Mutating a minibinder against an Asp23/Gls24 family protein

The target was an Asp23/Gls24 family envelope stress response protein from a Bacillota bacterium.

Target sequence: MAKGVKLVDKETRLQALGLAPALGGIFISSEAIAMIAGIAAMECYGIVGMSSRTLQDGIAELLGRENLTRGIEVEIDGDSVIIDLYVILEYGVKINEVAQNVISRVKYTIETQLGLKADRVNVNVQGVRIGVKATTR

Starting binder sequence: SEKEELAEEYAKKYKFSKMVYLLILEAIRRGGVEIQKDVLTALARMDVSDETFEAAKELFKKVQALN

Predicted starting complex, target first:
Amino acid sequence: MAKGVKLVDKETRLQALGLAPALGGIFISSEAIAMIAGIAAMECYGIVGMSSRTLQDGIAELLGRENLTRGIEVEIDGDSVIIDLYVILEYGVKINEVAQNVISRVKYTIETQLGLKADRVNVNVQGVRIGVKATTR
Amino acid sequence: SEKEELAEEYAKKYKFSKMVYLLILEAIRRGGVEIQKDVLTALARMDVSDETFEAAKELFKKVQALN
Repeated sequence: MAKGVKLVDKETRLQALGLAPALGGIFISSEAIAMIAGIAAMECYGIVGMSSRTLQDGIAELLGRENLTRGIEVEIDGDSVIIDLYVILEYGVKINEVAQNVISRVKYTIETQLGLKADRVNVNVQGVRIGVKATTR
Repeated sequence: SEKEELAEEYAKKYKFSKMVYLLILEAIRRGGVEIQKDVLTALARMDVSDETFEAAKELFKKVQALN
């Protein structure tokens, strides 16, 4: 099975924008998928934010909102997608419970919003933050 | 910002869903034609009305005019 970590090339993006109503398929970029996945993940309790995929001296970098997709890897395999999320969690949360909630929320969101099959959603916990206020659950 | 205020105005007028509104805000914060096209492609695949899709296109044109 051929696998590639790919963004949809620029020509495909322009064609989808201009041709989607007139032609058969609607092409969607891995960037758009990552944006939707990131939004879904950020809505989950216990998520401080997305993290860089690599640690600097063992320290996770918290990504700004304009860079959320840098902490998200998307692989498109036919009609299916594999999504890897790199996150920073709130100190004191039950990591396995938060991760499962994120997996479920992202999978549900991708499948219901985009009609793609989310074959696998992985959550990589890169670190925790102290001092994030969780005033409600 | 003026761009985010315009997005909120459109969201109220055209009754954007929360996901649609957040996607548009993300594109505005990142800026640029490429991310706006990515969002419009996502909207074209999503179960949104033609009115919502056209409103998003119009909004992005206005946002670009504010640059």

Binding was never measured, and every structure and outcome here came from computational prediction.

The first design carried Arg30Lys, and it scored below the starting binder, its parent. In the binder's second helix, Arg30 had formed a salt bridge with target Glu31, packed against Glu66 and hydrogen-bonded to Thr69. Lysine kept the charge, but the complex became uncertain, perhaps because arginine's broad guanidinium group could reach more partners at once.

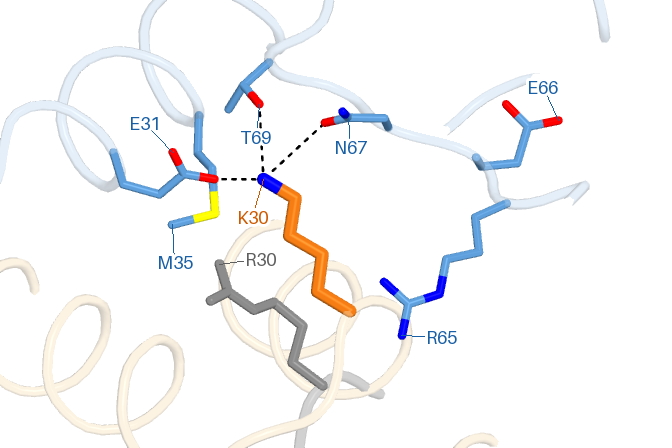
Arg30Lys near target Glu31, Glu66 and Thr69, with the old side chain gray, the new one orange and the target's residues blue. The close-ups each come from a single predicted structure, whose polar contacts are dashed; only those that persist from model to model count as bonds in the text.

With Met19Glu/Leu23Val/Leu40Met, predicted binding was reduced. The binder's Met19 and Leu23 had shared target Ile36 and Ile39, while Leu40, in its third helix, lay against target Leu17. No reliable placement emerged. A charge beside those isoleucines was a plausible cost, though the three mutations could not be separated.

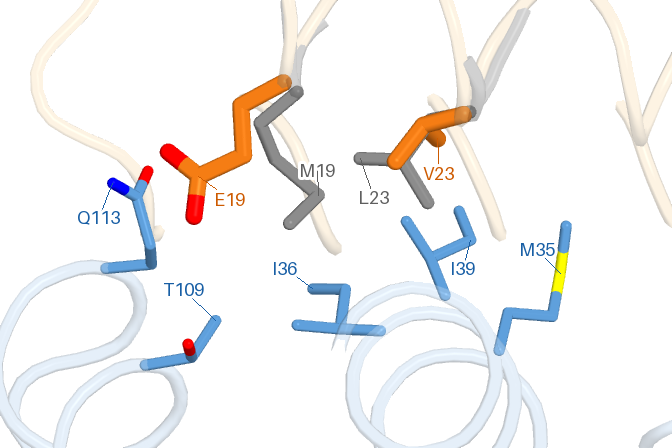
Met19Glu and Leu23Val overlaid on the parent's pose, near target Met35, Ile36 and Ile39.

Leu23Phe/Ala27Val/Arg30Trp came out far behind in the prediction. Leu23 had nestled against target Met35, Ile36 and Ile39, with the binder's Ala27 just grazing Met35. Crowding here, or losing the salt bridge to target Glu31, might explain why the binding mode was left unresolved.

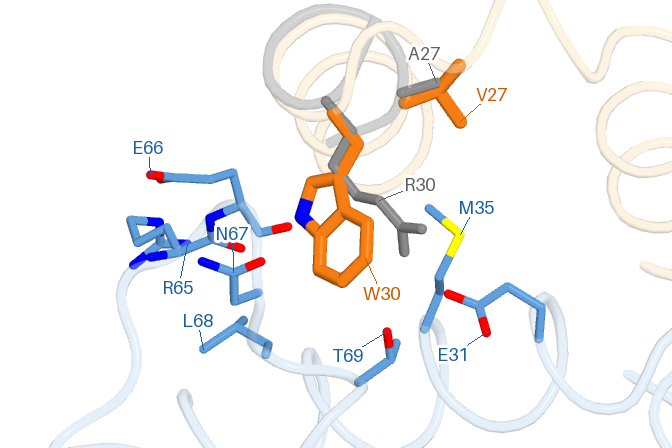
Ala27Val and Arg30Trp overlaid on the parent's pose, near target Glu31, Met35 and Thr69.

Met19Ala, on its own, scored far below the parent and gave no trustworthy complex. Alanine was presumably too short to cover target Ile36 and Ile39 as methionine had.

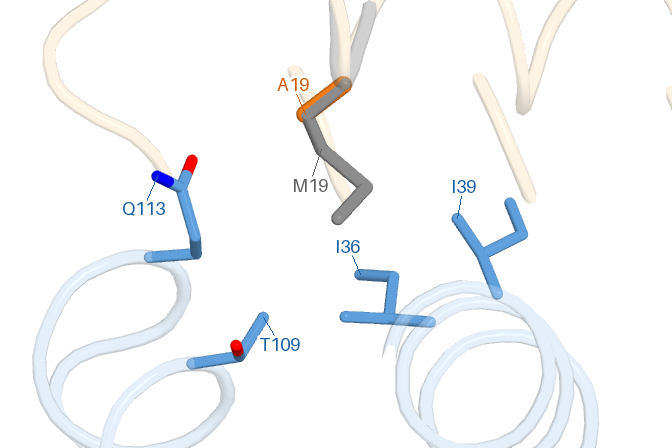
Met19Ala overlaid on the parent's pose, beside target Ile36 and Ile39.

Ala44Leu left predicted binding essentially unchanged. Alanine, in the binder's third helix, had made no consistent contact, whereas leucine reached target Arg13 and Leu14. The extra packing brought no evident gain, and the mutation was not kept.

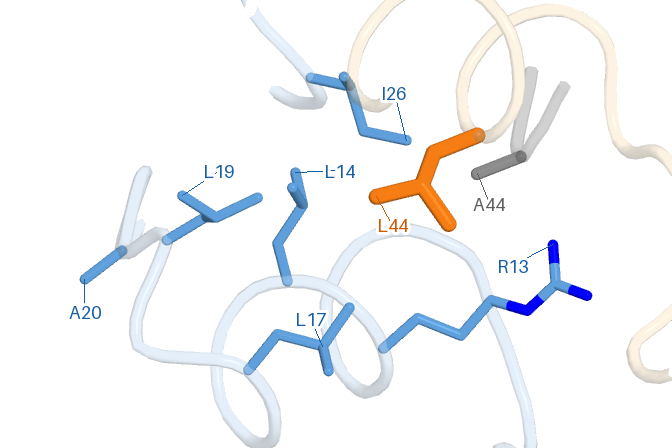
Ala44Leu beside target Arg13 and Leu14.

Arg29Ile/Leu40Trp/Ala44Tyr fell far behind in the prediction, with no convincing docked arrangement. It removed a binder charge close to the like-charged target Arg65, but also replaced the leucine on target Leu17 and put two large rings a helical turn apart. That bulk may have outweighed any electrostatic relief.

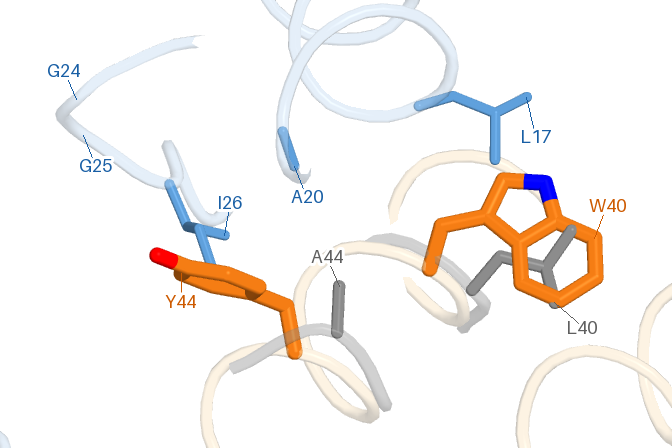
Leu40Trp and Ala44Tyr overlaid on the parent's pose, near target Leu17 and Ile26.

Thr41Val improved predicted binding. Threonine, in the binder's third helix, had only brushed target Leu17, Phe27 and Ile28; valine packed against Leu14, Leu19 and Ile28. The two side chains are nearly the same shape, so exchanging a hydroxyl for a methyl probably suited these greasy surroundings. This design became the parent.

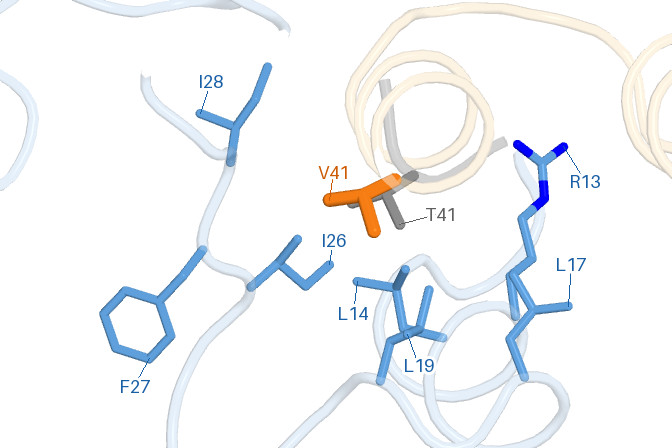
Thr41Val among target Leu14, Leu19, Phe27 and Ile28.

Ile35Val scored far below that new parent. The binder's Ile35 had rested on target Glu31 and Met35, and with one carbon fewer the placement became unreliable. The contact seemed to need isoleucine's full reach.

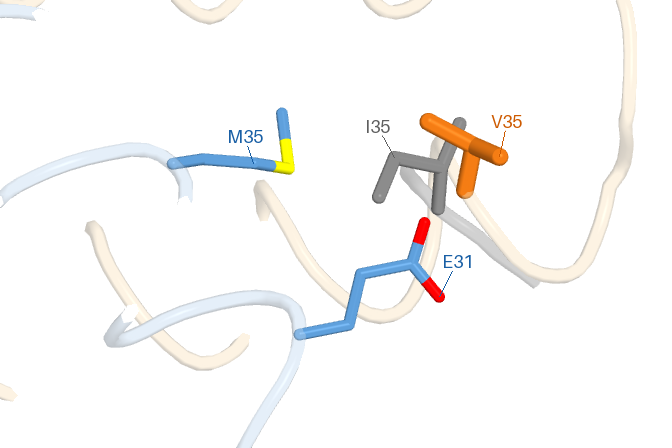
Ile35Val beside target Glu31 and Met35.

For Leu25Asn/Arg30Val/Arg45Val, predicted binding was greatly reduced and the pose uncertain. The binder's Leu25 had no lasting target contact, but both arginines did. Arg30 paired with target Glu31, while Arg45 packed on target Ile28, Leu114 and Leu116, hydrogen-bonded to the backbone of Ile26 and Leu114, and formed a salt bridge with Asp79. Short valines could hardly span those gaps, though the loss could not be assigned to either.

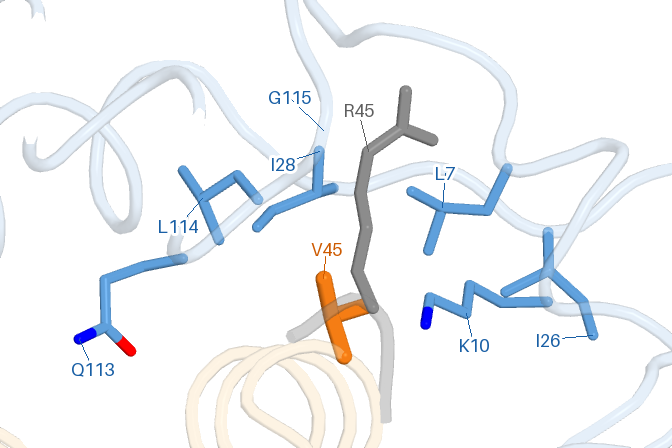
Arg45Val near target Lys10, Ile26, Ile28 and Leu114.

Met46Ser also came out far behind in the prediction. From the loop after the binder's third helix, methionine had leaned on target Gln113. Small, polar serine likely gave up that packing, and the binder found no well-defined position.

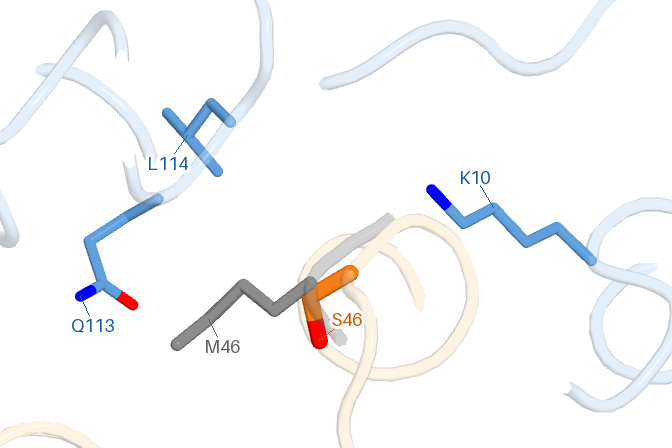
Met46Ser overlaid on the parent's pose, near target Gln113 and Leu114.

Asp50Leu sharply reduced predicted binding, leaving the complex in doubt. Asp50, in the binder's fourth helix, had formed a salt bridge with target Arg13. A hydrophobic side chain may have been a poor neighbour for that charge.

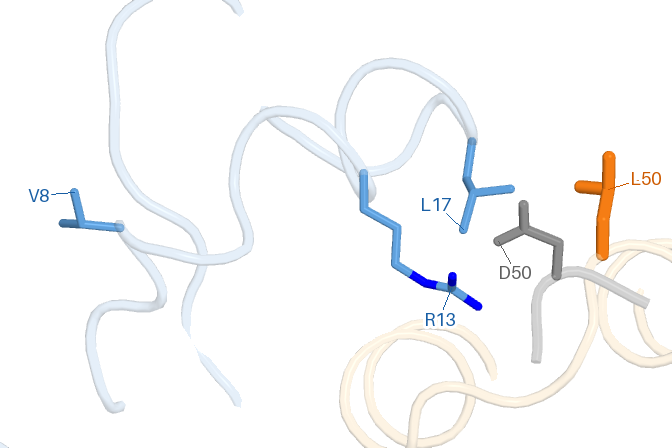
Asp50Leu near target Val8, Arg13 and Leu17.

Leu22Asn/Ala42Arg/Phe53Gln scored far below the parent, without a dependable pose. Polar residues replaced the binder's Leu22, which had packed on target Ile39, and Phe53, which had covered target Arg13 and Leu17. Meanwhile, a long charged side chain went where alanine had skimmed target Ile28, Ala32, Ile36 and Leu114. Any of these could have been responsible.

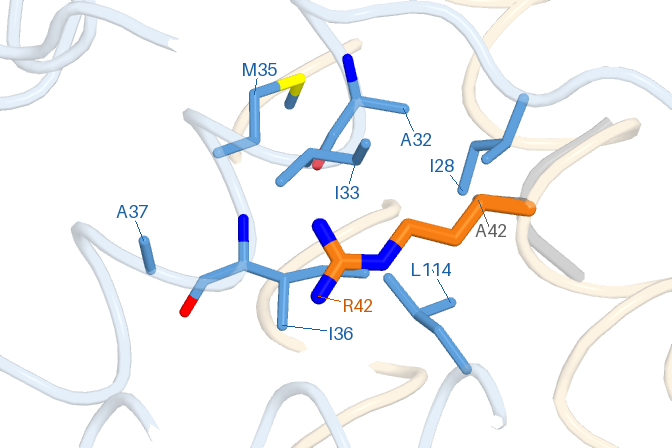
Ala42Arg overlaid on the parent's pose, near target Ile28, Ala32, Ile36 and Leu114.

With Met19Val, predicted binding was heavily reduced and no clear binding mode survived. Valine was hydrophobic, yet it fared as alanine had. Together they suggested that target Ile36 and Ile39 called for methionine's length and flexibility.

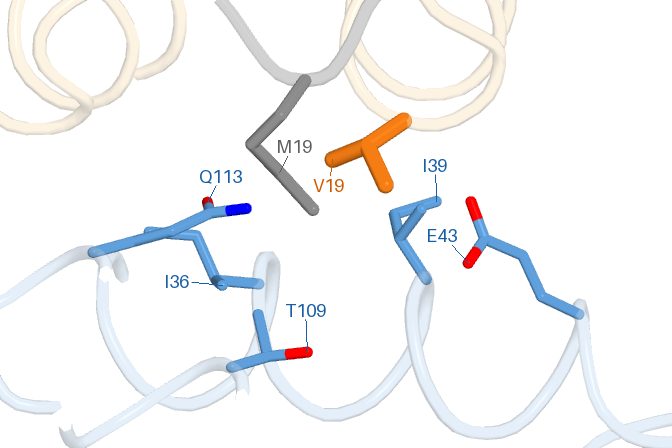
Met19Val near target Ile36, Ile39 and Thr109.

Asp50Asn scored about level with the parent and was not carried forward. The salt bridge with target Arg13 gave way to a glancing contact, so the charge itself appeared dispensable. Set beside the leucine result, this pointed to a preference for a small polar side chain.

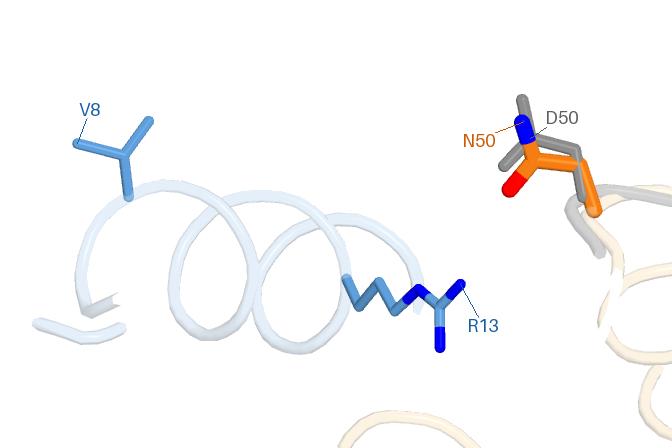
Asp50Asn beside target Val8 and Arg13.

Ala44Phe landed far behind in the prediction, and its docking was ambiguous. In this parent, the binder's Ala44 already touched target Arg13 and Leu14. Leucine had been tolerated in the earlier background, but a rigid ring was probably too much for the space.

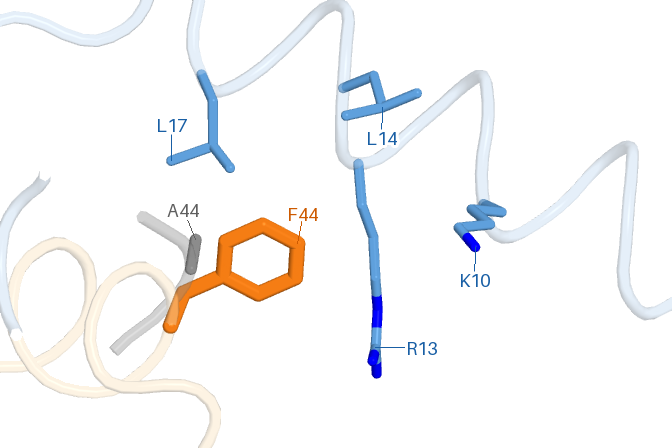
Ala44Phe near target Lys10, Arg13, Leu14 and Leu17.

Leu23Met/Glu26Tyr/Leu43Lys scored far below the parent. The binder's Leu23 and Glu26 had both packed on target Met35, and Leu43 had lightly touched target Arg13. Bulk near Met35 or a new positive charge near Arg13 could have hurt, but without a credible complex the cause stayed open.

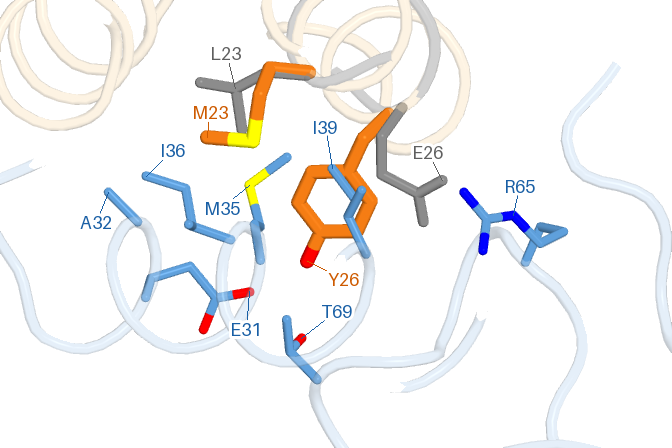
Leu23Met and Glu26Tyr overlaid on the parent's pose, near target Met35, Ile36 and Ile39.

Glu26Ala greatly improved predicted binding. Glutamate had pressed against target Met35, which alanine scarcely reached, and the binder's Arg30 also stopped packing on target Glu66. These lost contacts did not explain the gain. Possibly alanine removed an awkward charge from a hydrophobic edge, or steadied the second helix. This design became the parent, keeping Val41.

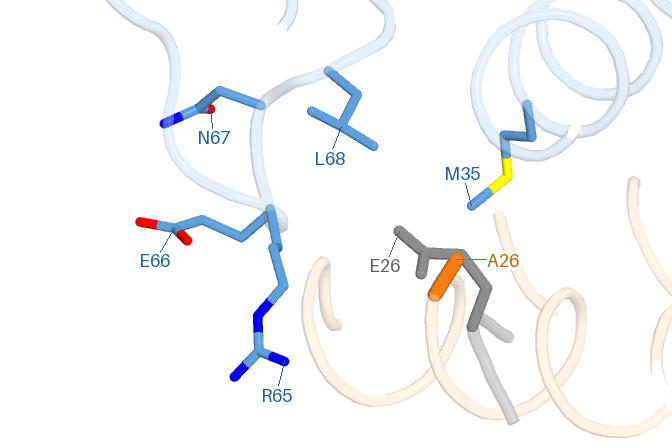
Glu26Ala near target Met35, Arg65 and Leu68.

Lys37Leu/Arg45Tyr/Gln64Glu came out ahead in the prediction and was kept. Where lysine had made no stable contact, the binder's Leu37 packed on target Leu17. Tyr45 gave up arginine's salt bridge to target Asp79 and hydrogen bonds to Lys10 and Leu114, but packed against Lys10, Leu14, Phe27, Ile28 and Leu114 and hydrogen-bonded to the Phe27 backbone. The binder's residue 64 stayed clear of the target.

Elsewhere, the binder's Val41 gained packing on target Phe27, and its Arg29 no longer sat near target Arg65. However, the binder's Arg30 lost its hydrogen bond to target Thr69, and its Asp38 came close to the like-charged target Glu31. Added hydrophobic coverage was a reasonable explanation for the net gain, though no mutation was tested alone.

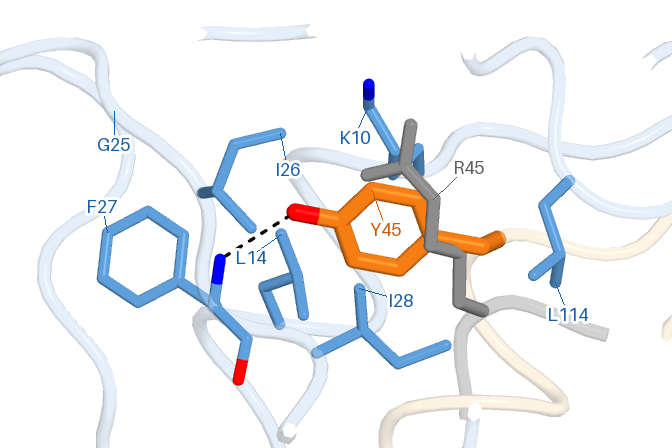
Arg45Tyr among target Lys10, Leu14, Phe27, Ile28 and Leu114.

That design was the best overall. Carrying Glu26Ala/Lys37Leu/Thr41Val/Arg45Tyr/Gln64Glu, it scored far above the starting binder, with a confidently predicted interface.

Final binder sequence: SEKEELAEEYAKKYKFSKMVYLLILAAIRRGGVEIQLDVLVALAYMDVSDETFEAAKELFKKVEALN

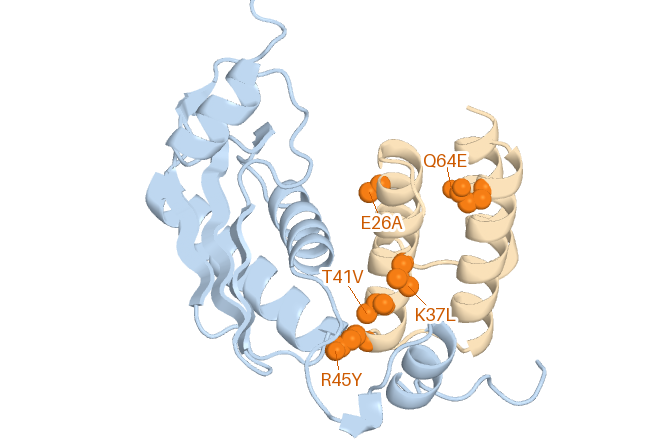
The final complex, with the target pale blue, the binder pale orange and the side chains that differ from the start as orange spheres.

The predictions favored a binder that covered two hydrophobic areas. For target Met35, Ile36 and Ile39, that meant long nonpolar side chains, as in the binder's Met19, Leu22, Leu23 and Ile35, with a small alanine at 26. For target Leu14, Leu17, Phe27 and Ile28, it meant valine at binder position 41, alongside Leu37, Leu40, Phe53 and a tyrosine at 45 able to both pack and hydrogen-bond. Around the edges, they favored binder Arg30 facing target Glu31, Met46 against target Gln113, and aspartate or asparagine at 50 beside target Arg13.

The clearest things to avoid, by these predictions, were shorter side chains at binder positions 19, 35 and 46, lysine at 30, an aromatic ring at 44 and leucine at 50. The best-supported gains came from replacing polar side chains at 26 and 41 with compact nonpolar ones.